# Editing a nanobody against a Botryosphaeriaceae TUDOR domain protein

The target was the hypervirulence associated protein TUDOR domain-containing protein from Botryosphaeriaceae.

Target sequence: MANPGGDSAARLTRHSNPRLPAQEFAVGDRVQIKSEPQTQTYEITDAYINKGERVWMYSLKGEGEDEARLVEEGELKR

Starting nanobody, numbered sequentially along the chain: DVQLQESGGGLVQAGGSLRLSCAASGSTYRIELAGWWRQAPGKEREFVARIFSDGDPKLADSVKGRFTISIDSAENTLALQMNRLKPEDTAVYYCFAFLRRKYWGQGTQVTVSS

Here is the predicted structure of the unmutated complex.
């Protein structure tokens, strides 16, 4: 599998900003969007850290969807 | 109905510069996150750069200091300024953008001659 182009928590090493938030979810996790029915679930396909806003953003793909969508960590639950 | 139109590729000598552009059309949404990947013949796709709409960029280590990524949210366009080009930068460059969903451009060839 080629480099997914996303950010990963493992790259937040000793030279990274230690005040950046911990990544709550990992690529491959199945999650729900808080504002949607609990029966609708998504797979995380990529993760991105917005350092200016100090928030993780996730690329999500639902069952049967062709293309991913971008969703903020605070909008997600297991 | 959403299309990403790439432009600015071509042939350039080592040490030269190119500026790639990517414009989104067919959507009322603005770009949230966008960037570039590249693929050289016989190699896997390689991340180049991405930027959030608020101007928070990230570049691959192999291009830091030489490439700059920028976004114009009002125009729904992004650009990649490529300076001090090397033969190993030769590849097809693909833009991607999230406008609610992720879209890809058709690719533009960049060839750097030694």
């Amino acid at each position: 599998m080629a480099n997914p182009g996303g950010d990963s928590a493992a790259r937040l090493t000793r030279h990274s900003n230690p005040r950046l938030p911990a990544q709550e979810f990992a690529v491959g996790d199945r999650v729900q969007i808080k504002s949607e029915p609990q029966t609708q679930t998504y797979e995380i396909t990529d993760a991105y850290i917005n350092k200016g806003e100090r928030v993780w953003m996730y690329s999500l793909k639902g069952e049967g969807e062709d293309e991913a969508r971008l969703v903020e960590e605070g909008e997600l639950k297991r | 109905d959403v299309q990403l139109q790439e432009s600015g590729g071509g042939l350039v000598q080592a040490g030269g510069s190119l500026r790639l552009s990517c414009a989104a059309s067919g959507s009322t949404y603005r770009i949230e996150l966008a960037g570039w990947w590249r693929q050289a013949p016989g190699k896997e796709r390689e991340f180049v750069a991405r930027i959030f709409s608020d101007g928070d960029p990230k570049l691959a280590d192999s291009v830091k200091g030489r490439f700059t990524i920028s976004i114009d949210s009002a125009e729904n366009t992004l650009a990649l300024q490529m300076n001090r080009l090397k033969p190993e930068d030769t590849a097809v460059y693909y833009c991607f953008a999230f406008l609610r969903r992720k879209y890809w451009g058709q690719g533009t060839q960049v060839t750097v001659s030694s």

All structures and binding effects described here were computed rather than measured.

## Round 1: F98Y and R101Y

Both edits fell in the binder's CDR3 loop. Phe98 had rested against target Ser59, Ala68, Arg69 and Leu70, while Arg101 had formed a salt bridge with target Glu65 and a hydrogen bond to the backbone of Glu67. The predicted effect was favorable for binding, and the variant became the running best.

Tyr98 kept most of the old packing and added hydrogen bonds to target Tyr48 and Ser59, suggesting that this site suited a ring with a polar tip. Tyr101 gave up arginine's polar bonds and lay against target Glu67 and Arg69. Elsewhere, hydrogen bonds to the backbone of target Ile49 and Gly52 were lost, and one to Gly6 appeared. Neither edit could be credited alone.

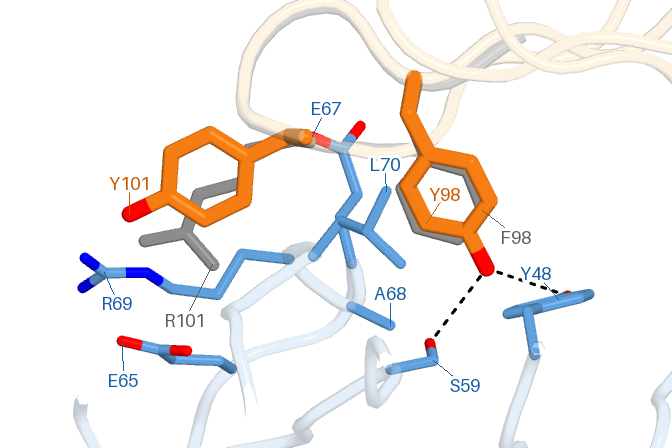
F98Y and R101Y near target Tyr48, Ser59, Glu65, Glu67 and Arg69, with old side chains gray, new ones orange and target residues blue. These views use one predicted model apiece and draw its polar contacts as dashes; a bond that most other predictions lack is treated as absent in the text.

## Round 2: Y101I

Isoleucine replaced binder Tyr101, which had lain against target Glu67 and Arg69. In a word, the prediction was worse, and tyrosine stayed.

The variant could not be placed reliably on the target. A flat ring probably covered the long side chains of glutamate and arginine better than a compact, branched group could.

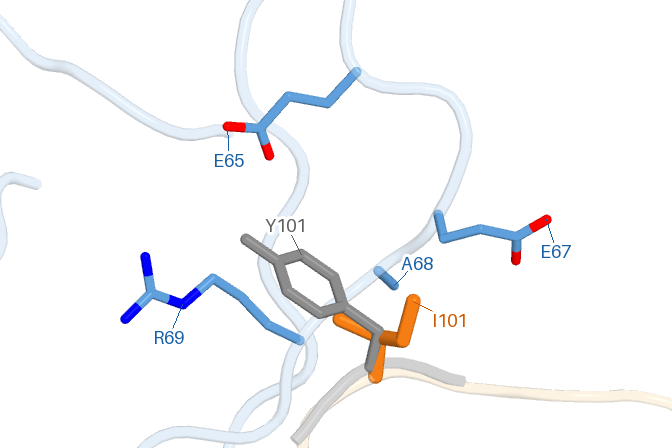
Y101I beside target Glu65, Glu67, Ala68 and Arg69.

## Round 3: L33V, D56Y and R100W

Binder Leu33, in CDR1, had touched target Tyr48 and Leu70, and Asp56, in CDR2, had hydrogen-bonded to the backbone of target Lys51. Arg100, in CDR3, had shared a backbone hydrogen bond with target Leu70, close to the like charge of Arg69. Modelling suggested much poorer binding, and the edits were dropped.

No dependable bound structure emerged. Bulky rings in place of charged residues may have crowded the interface, but the loss could not be traced to one edit.

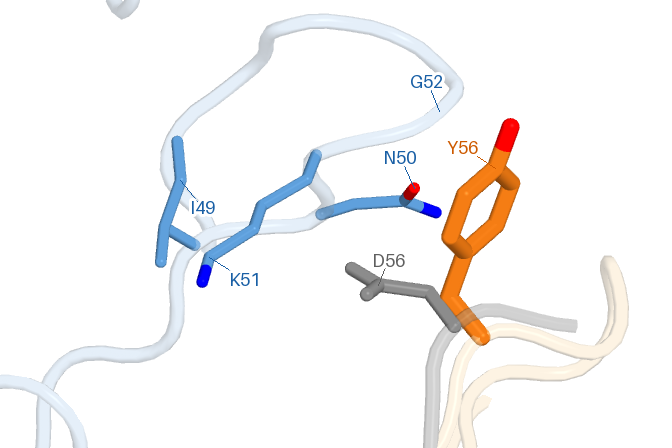
D56Y, overlaid on the earlier pose, near target Ile49, Asn50, Lys51 and Gly52.

## Round 4: R50N, P57A and Y103H

In the binder's CDR2, Arg50 had formed a salt bridge with target Asp7. Neither Pro57, in the same loop, nor Tyr103, in CDR3, had made a lasting contact. Against the target, the variant was predicted to perform far better than the running best, and it took that place.

Binder Asn50 only grazed target Tyr48, and His103 made no consistent contact, but the backbone of Ala57 now hydrogen-bonded to target Lys51. Binder Asp56 regained its bond to the backbone of target Gly52, and Lys102 gained a salt bridge with target Asp46. Removing a long arginine and a rigid proline may have let the loops settle more closely, although the edits' separate contributions were unknown.

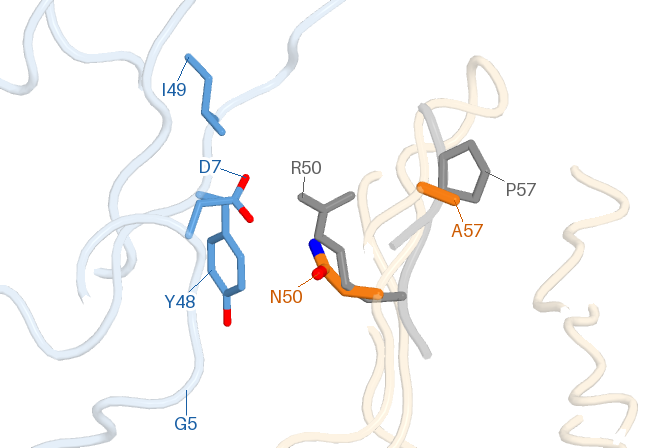
R50N and P57A with target Gly5, Asp7, Tyr48 and Ile49.

## Round 5: F52S, K58Y and H103R

Binder Phe52, in CDR2, had nestled against target Tyr48, Ile49, Asn50 and Met57. Lys58 had merely brushed target Lys51, and His103 had lacked a regular partner. The edits seemed to diminish predicted affinity sharply and were not kept.

The binding arrangement became uncertain. Serine is too small and polar to replace a phenyl ring's packing, which made F52S a plausible cause, though not an isolated one.

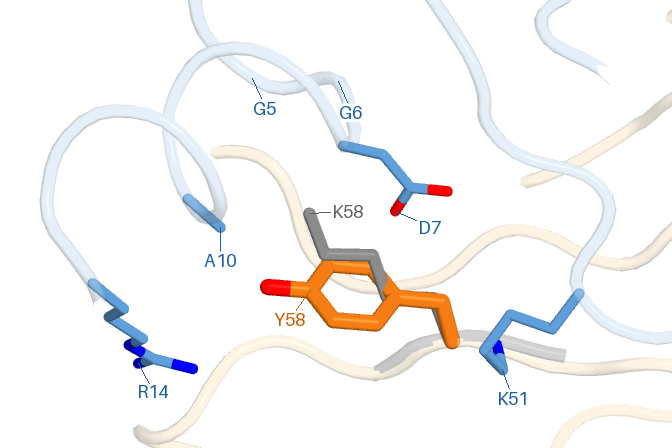
K58Y, overlaid on the earlier pose, near target Asp7, Arg14 and Lys51.

## Round 6: F52L and F96G

These edits removed the ring of binder Phe52 from target Tyr48, Ile49, Asn50 and Met57, and that of Phe96, in CDR3, from its faint contact with Tyr48. The resulting binder was a far weaker predicted hit than the running best and was set aside.

Its contacts could not be assigned with confidence. Both rings had bordered target Tyr48, so their loss may have uncovered it, and glycine may also have loosened the base of CDR3.

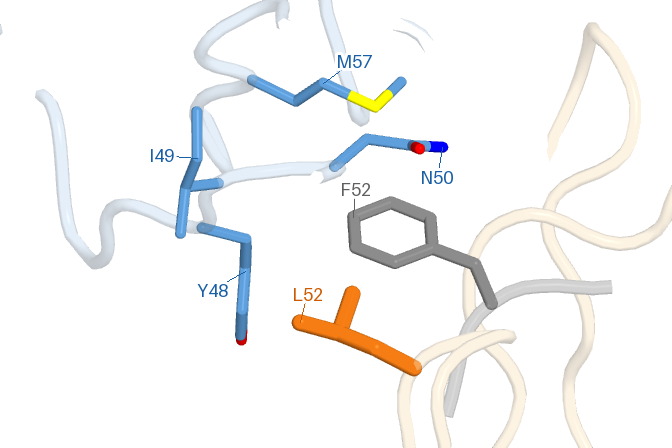
F52L beside target Tyr48, Ile49, Asn50 and Met57.

## Round 7: F52M, D56K and K102E

Binder Phe52 had covered the patch around target Met57. Asp56 and Lys102 had formed salt bridges with target Lys51 and Asp46, respectively. The computed effect was strongly unfavorable for binding, and the running best stood.

No trustworthy complex was obtained. In the earlier arrangement, each charge reversal would have turned an attraction into a repulsion, possibly compounding the loss of the ring.

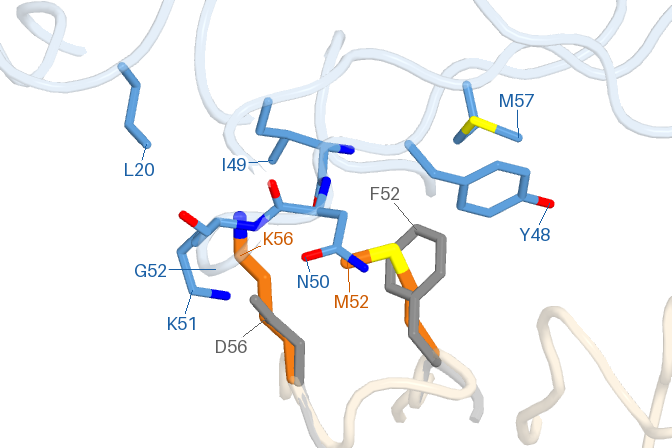
F52M and D56K, overlaid on the earlier pose, near target Tyr48, Asn50, Lys51 and Met57.

## Round 8: Y98P

Proline replaced binder Tyr98, which had hydrogen-bonded to target Tyr48 and Ser59 and leaned on Arg69 and Leu70. Summed up briefly, the prediction was far worse, so tyrosine was retained.

The model left the variant's position unresolved. Proline offers neither an aromatic face nor a hydroxyl, and its constrained backbone may also have distorted CDR3.

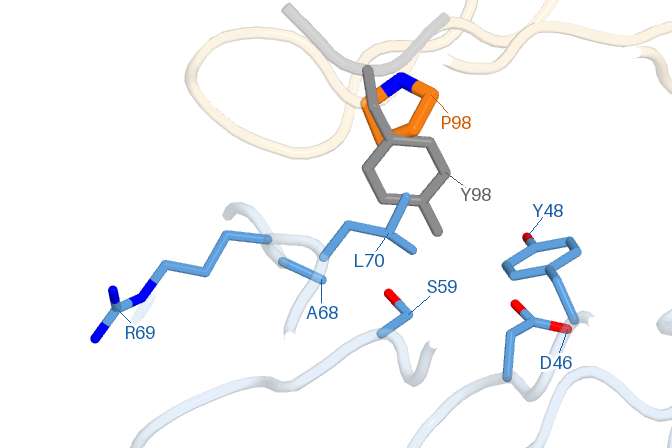
Y98P, overlaid on the earlier pose, among target Tyr48, Ser59, Arg69 and Leu70.

## Round 9: K58T

Threonine replaced binder Lys58, which had made only glancing contact with target Lys51. The calculation suggested better binding, and the edit joined the running best.

Thr58 formed a hydrogen bond with target Lys51. A short, neutral side chain with a hydroxyl was probably a better neighbor for that lysine than another positive charge, and it complemented the bonds from binder Asp56 and Ala57.

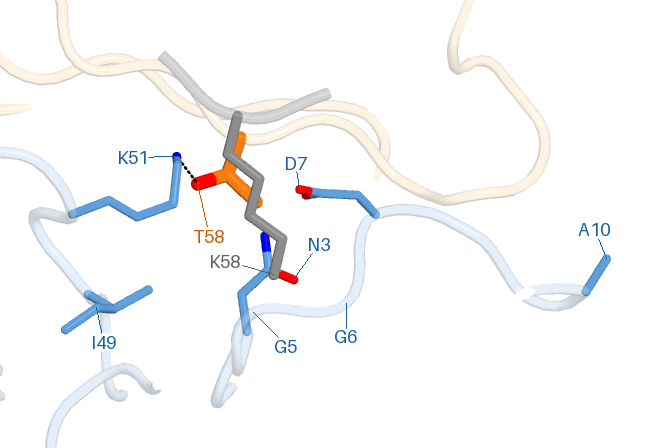
K58T near target Asp7, Ile49 and Lys51.

## Round 10: F52I and T58L

Binder Phe52 had pressed against target Tyr48, Ile49, Asn50 and Met57, and Thr58 had bonded to target Lys51. The variant was predicted to perform far worse than the running best and was discarded.

It had no well-defined placement. Leucine's side chain cannot form hydrogen bonds, and isoleucine lacks a broad, flat face, so either edit could have contributed.

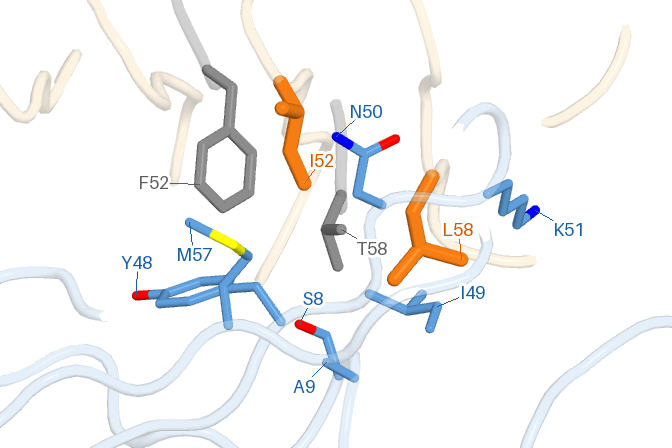
F52I and T58L with target Tyr48, Asn50, Lys51 and Met57.

## Round 11: L33V, Y101F and H103N

Binder Leu33 had touched target Tyr48 and Leu70, Tyr101 had covered target Glu67 and Arg69, and His103 had made no persistent contact. The edits seemed to leave predicted affinity about intact, and the running best was unchanged.

The binder shifted, bringing its Asn50 against target Tyr48, yet Val33 and Phe101 kept their predecessors' partners, and Asn103 remained unengaged. This suggested that the ring mattered more than the hydroxyl at position 101. It also pointed toward D56Y or R100W as the trouble in round 3, although the surrounding sequence differed.

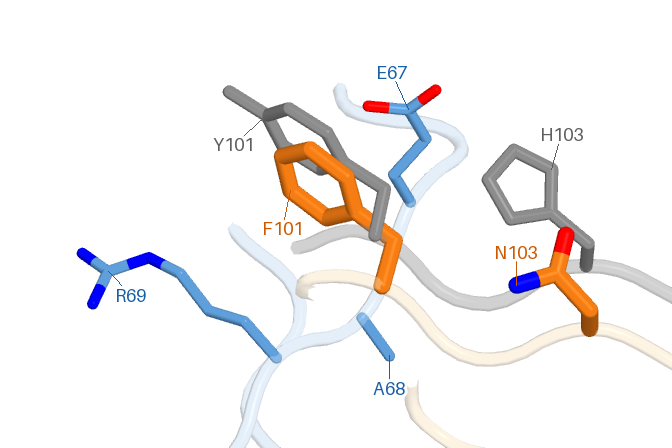
Y101F and H103N with target Glu67, Ala68 and Arg69.

## Round 12: D54N

Binder Asp54, in CDR2, had hydrogen-bonded to target Asn50 while sitting near the negative charge of Glu53. With asparagine there, the binder was a much weaker predicted hit than the running best, and aspartate stayed.

No reliable pose was found, even though the edit preserved size and removed an apparent repulsion. The carboxylate may have been the better hydrogen-bond acceptor for target Asn50, but the contacts did not explain so large a loss.

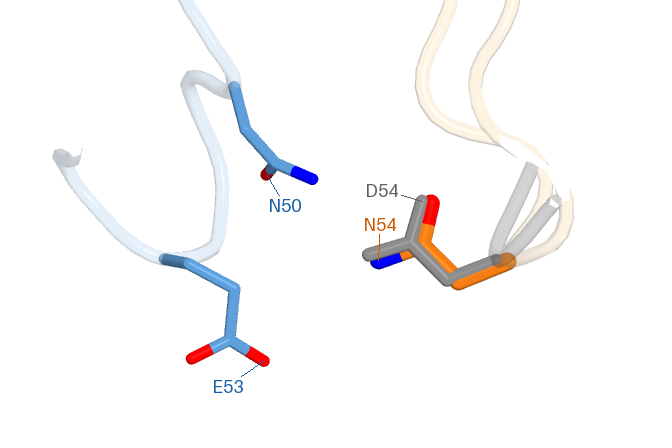
D54N, overlaid on the earlier pose, beside target Asn50 and Glu53.

## Round 13: K102I

Binder Lys102 had paired its charge with target Asp46 and its backbone with that of Ala68. The modelled effect of isoleucine was highly unfavorable for binding, and the edit was rejected.

The new contacts were uncertain. Losing the salt bridge was the simplest explanation, since isoleucine could in principle still make the backbone bond.

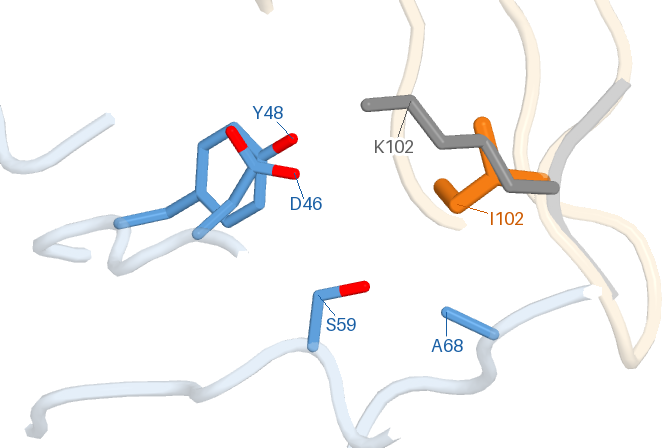
K102I, overlaid on the earlier pose, near target Asp46, Tyr48, Ser59 and Ala68.

## Round 14: D56H, Y98T and Y101V

Binder Asp56 had engaged target Asn50, Lys51 and Gly52. Tyr98 had bonded to target Tyr48 and Ser59, and Tyr101 had rested on target Glu67 and Arg69. In short, the prediction was much worse, and none of the edits was carried forward.

The variant found no convincing fit. It had lost a negative charge in CDR2 and both rings at these CDR3 positions, probably disturbing several parts of the interface at once.

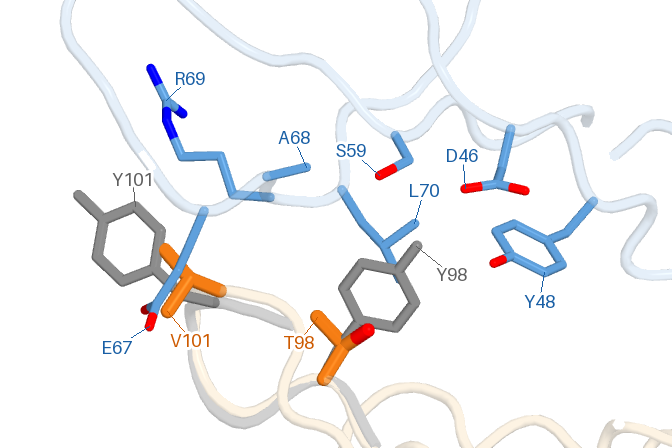
Y98T and Y101V, overlaid on the earlier pose, near target Tyr48, Ser59, Glu67 and Arg69.

## Round 15: D54Y and R100V

Binder Asp54 had bonded to target Asn50, whereas Arg100 by now only skimmed target Ala68, Arg69 and Leu70. Modelling pointed to far poorer binding, and the running best held.

The complex was too uncertain to interpret. The result fitted the sensitivity of position 54 in round 12, though a cost from R100V could not be excluded.

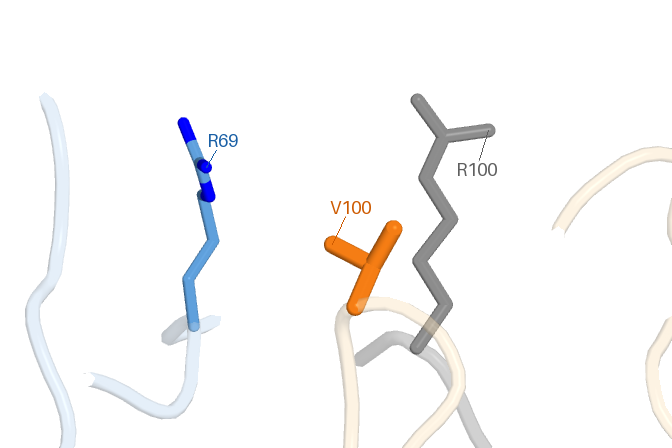
R100V beside target Arg69.

## Round 16: F52D and K102L

Binder Phe52 had covered target Tyr48, Ile49, Asn50 and Met57, and Lys102 had paired with target Asp46. The variant was expected to perform far below the running best and was not adopted.

Its orientation on the target remained unclear. Aspartate would have brought a charge to a largely nonpolar patch, while leucine removed one from a salt bridge, and both were plausibly costly.

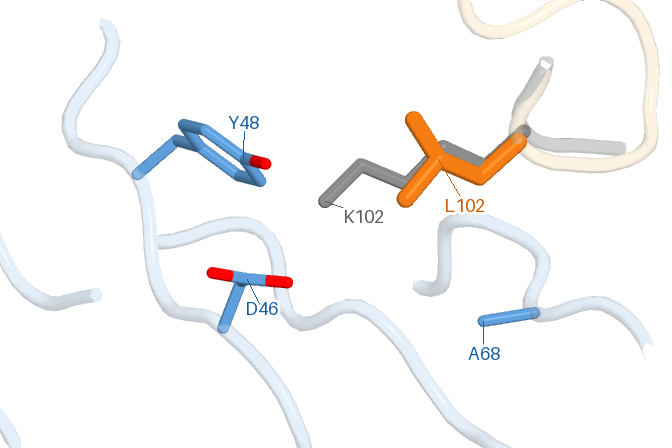
K102L, overlaid on the earlier pose, near target Asp46, Tyr48 and Ala68.

## Round 17: T58Y and Y98G

Binder Thr58 had hydrogen-bonded to target Lys51, and Tyr98 to target Tyr48 and Ser59. The pair of edits appeared to reduce computed affinity greatly and was dropped.

No clear binding mode emerged. Glycine removed the whole side chain at a position already sensitive in round 8, and tyrosine may have been too long to reproduce threonine's bond.

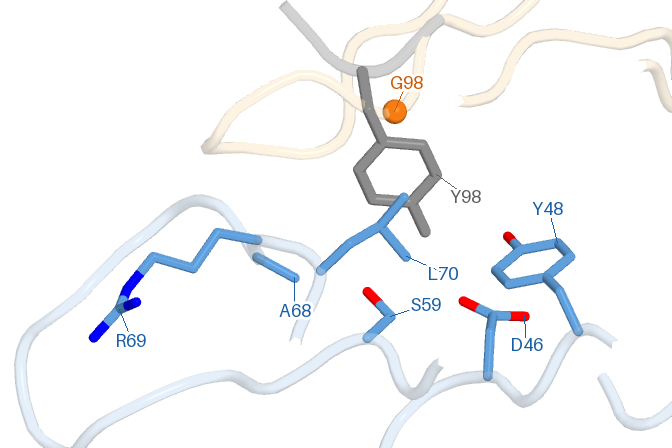
Y98G, overlaid on the earlier pose, among target Tyr48, Ser59, Arg69 and Leu70.

## Round 18: F52L

Leucine replaced binder Phe52, this time with no accompanying edit, at its contact with target Tyr48, Ile49, Asn50 and Met57. This binder was a far weaker predicted hit than the running best, so phenylalanine remained.

Leu52 still reached target Asn50 and Met57, but not Tyr48 or Ile49. The binder shifted, and its Asp54 and Asp56 lost their contacts with target Asn50. New framework contacts, from Arg45 to target Asn3 and Pro4 and from Phe47 to target Ala9, did not compensate. Hydrophobicity alone was apparently insufficient, and the ring may have helped hold CDR2 in position.

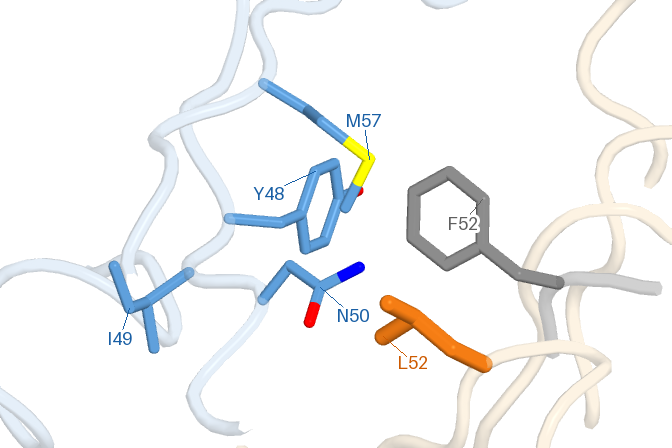
F52L against target Tyr48, Ile49, Asn50 and Met57.

## Round 19: F52Y

This edit added a hydroxyl to the binder ring that had sat against target Tyr48, Ile49, Asn50 and Met57. The predicted effect was severely unfavorable for binding, and the edit was not kept.

The variant could not be positioned with confidence. The hydroxyl may have lacked room or a hydrogen-bond partner here, in contrast to position 98, where the same substitution had found partners.

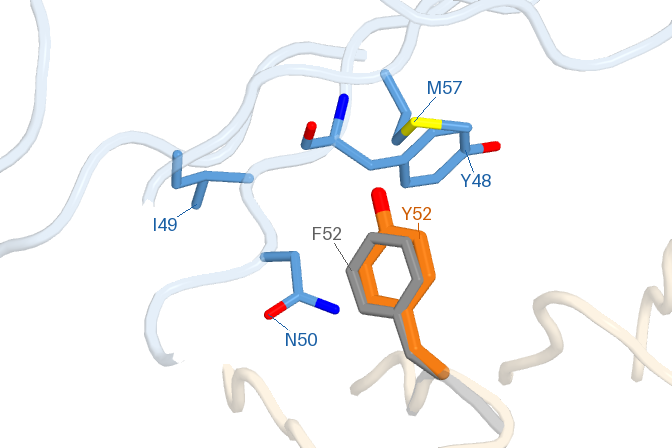
F52Y, overlaid on the earlier pose, beside target Tyr48, Ile49, Asn50 and Met57.

## The final design

The best design overall came from round 9 and carried R50N, P57A, K58T, F98Y, R101Y and Y103H. It was predicted to bind far better than the starting nanobody, and its interface was modelled with confidence.

Final sequence: DVQLQESGGGLVQAGGSLRLSCAASGSTYRIELAGWWRQAPGKEREFVANIFSDGDATLADSVKGRFTISIDSAENTLALQMNRLKPEDTAVYYCFAYLRYKHWGQGTQVTVSS

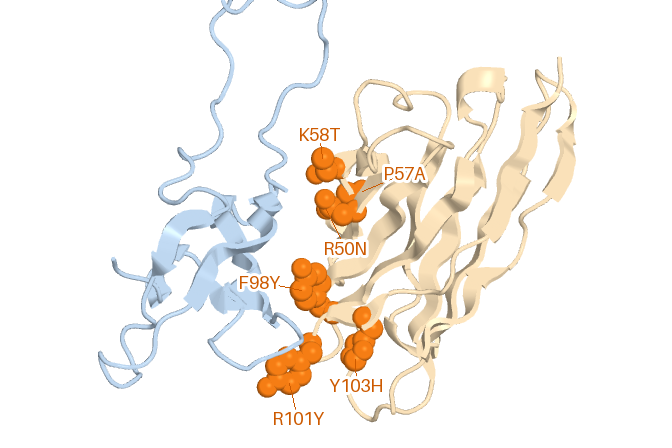
The final complex, with the target pale blue, the binder pale orange and side chains that differ from the start as orange spheres.

## What this target wants from a binder

The predictions favored aromatic packing on the target's strands around Tyr48, flanked by specific polar contacts. Single edits gave the clearest evidence. They supported binder Phe52 against target Tyr48, Ile49, Asn50 and Met57; Tyr98 bonded to target Tyr48 and Ser59; Asp54 bonded to target Asn50; and Lys102 paired with target Asp46. Position 101 appeared to need a ring over target Glu67 and Arg69.

Beside target Lys51, the predictions preferred threonine to lysine at binder position 58. Asp56 and the backbone of Ala57 also engaged that lysine, although neither position was edited alone. Binder Leu33 and Phe96 added packing on target Tyr48, and framework Lys64 formed a salt bridge with target Asp7. Valine at 33, phenylalanine at 101 and asparagine at 103 were tolerated together.

The predictions argued against every tested replacement of binder Phe52, against losing the rings at 98 and 101, and against removing the charges at 54, 102 and, less certainly, 56. Even edits as conservative as F52Y and D54N carried large predicted costs.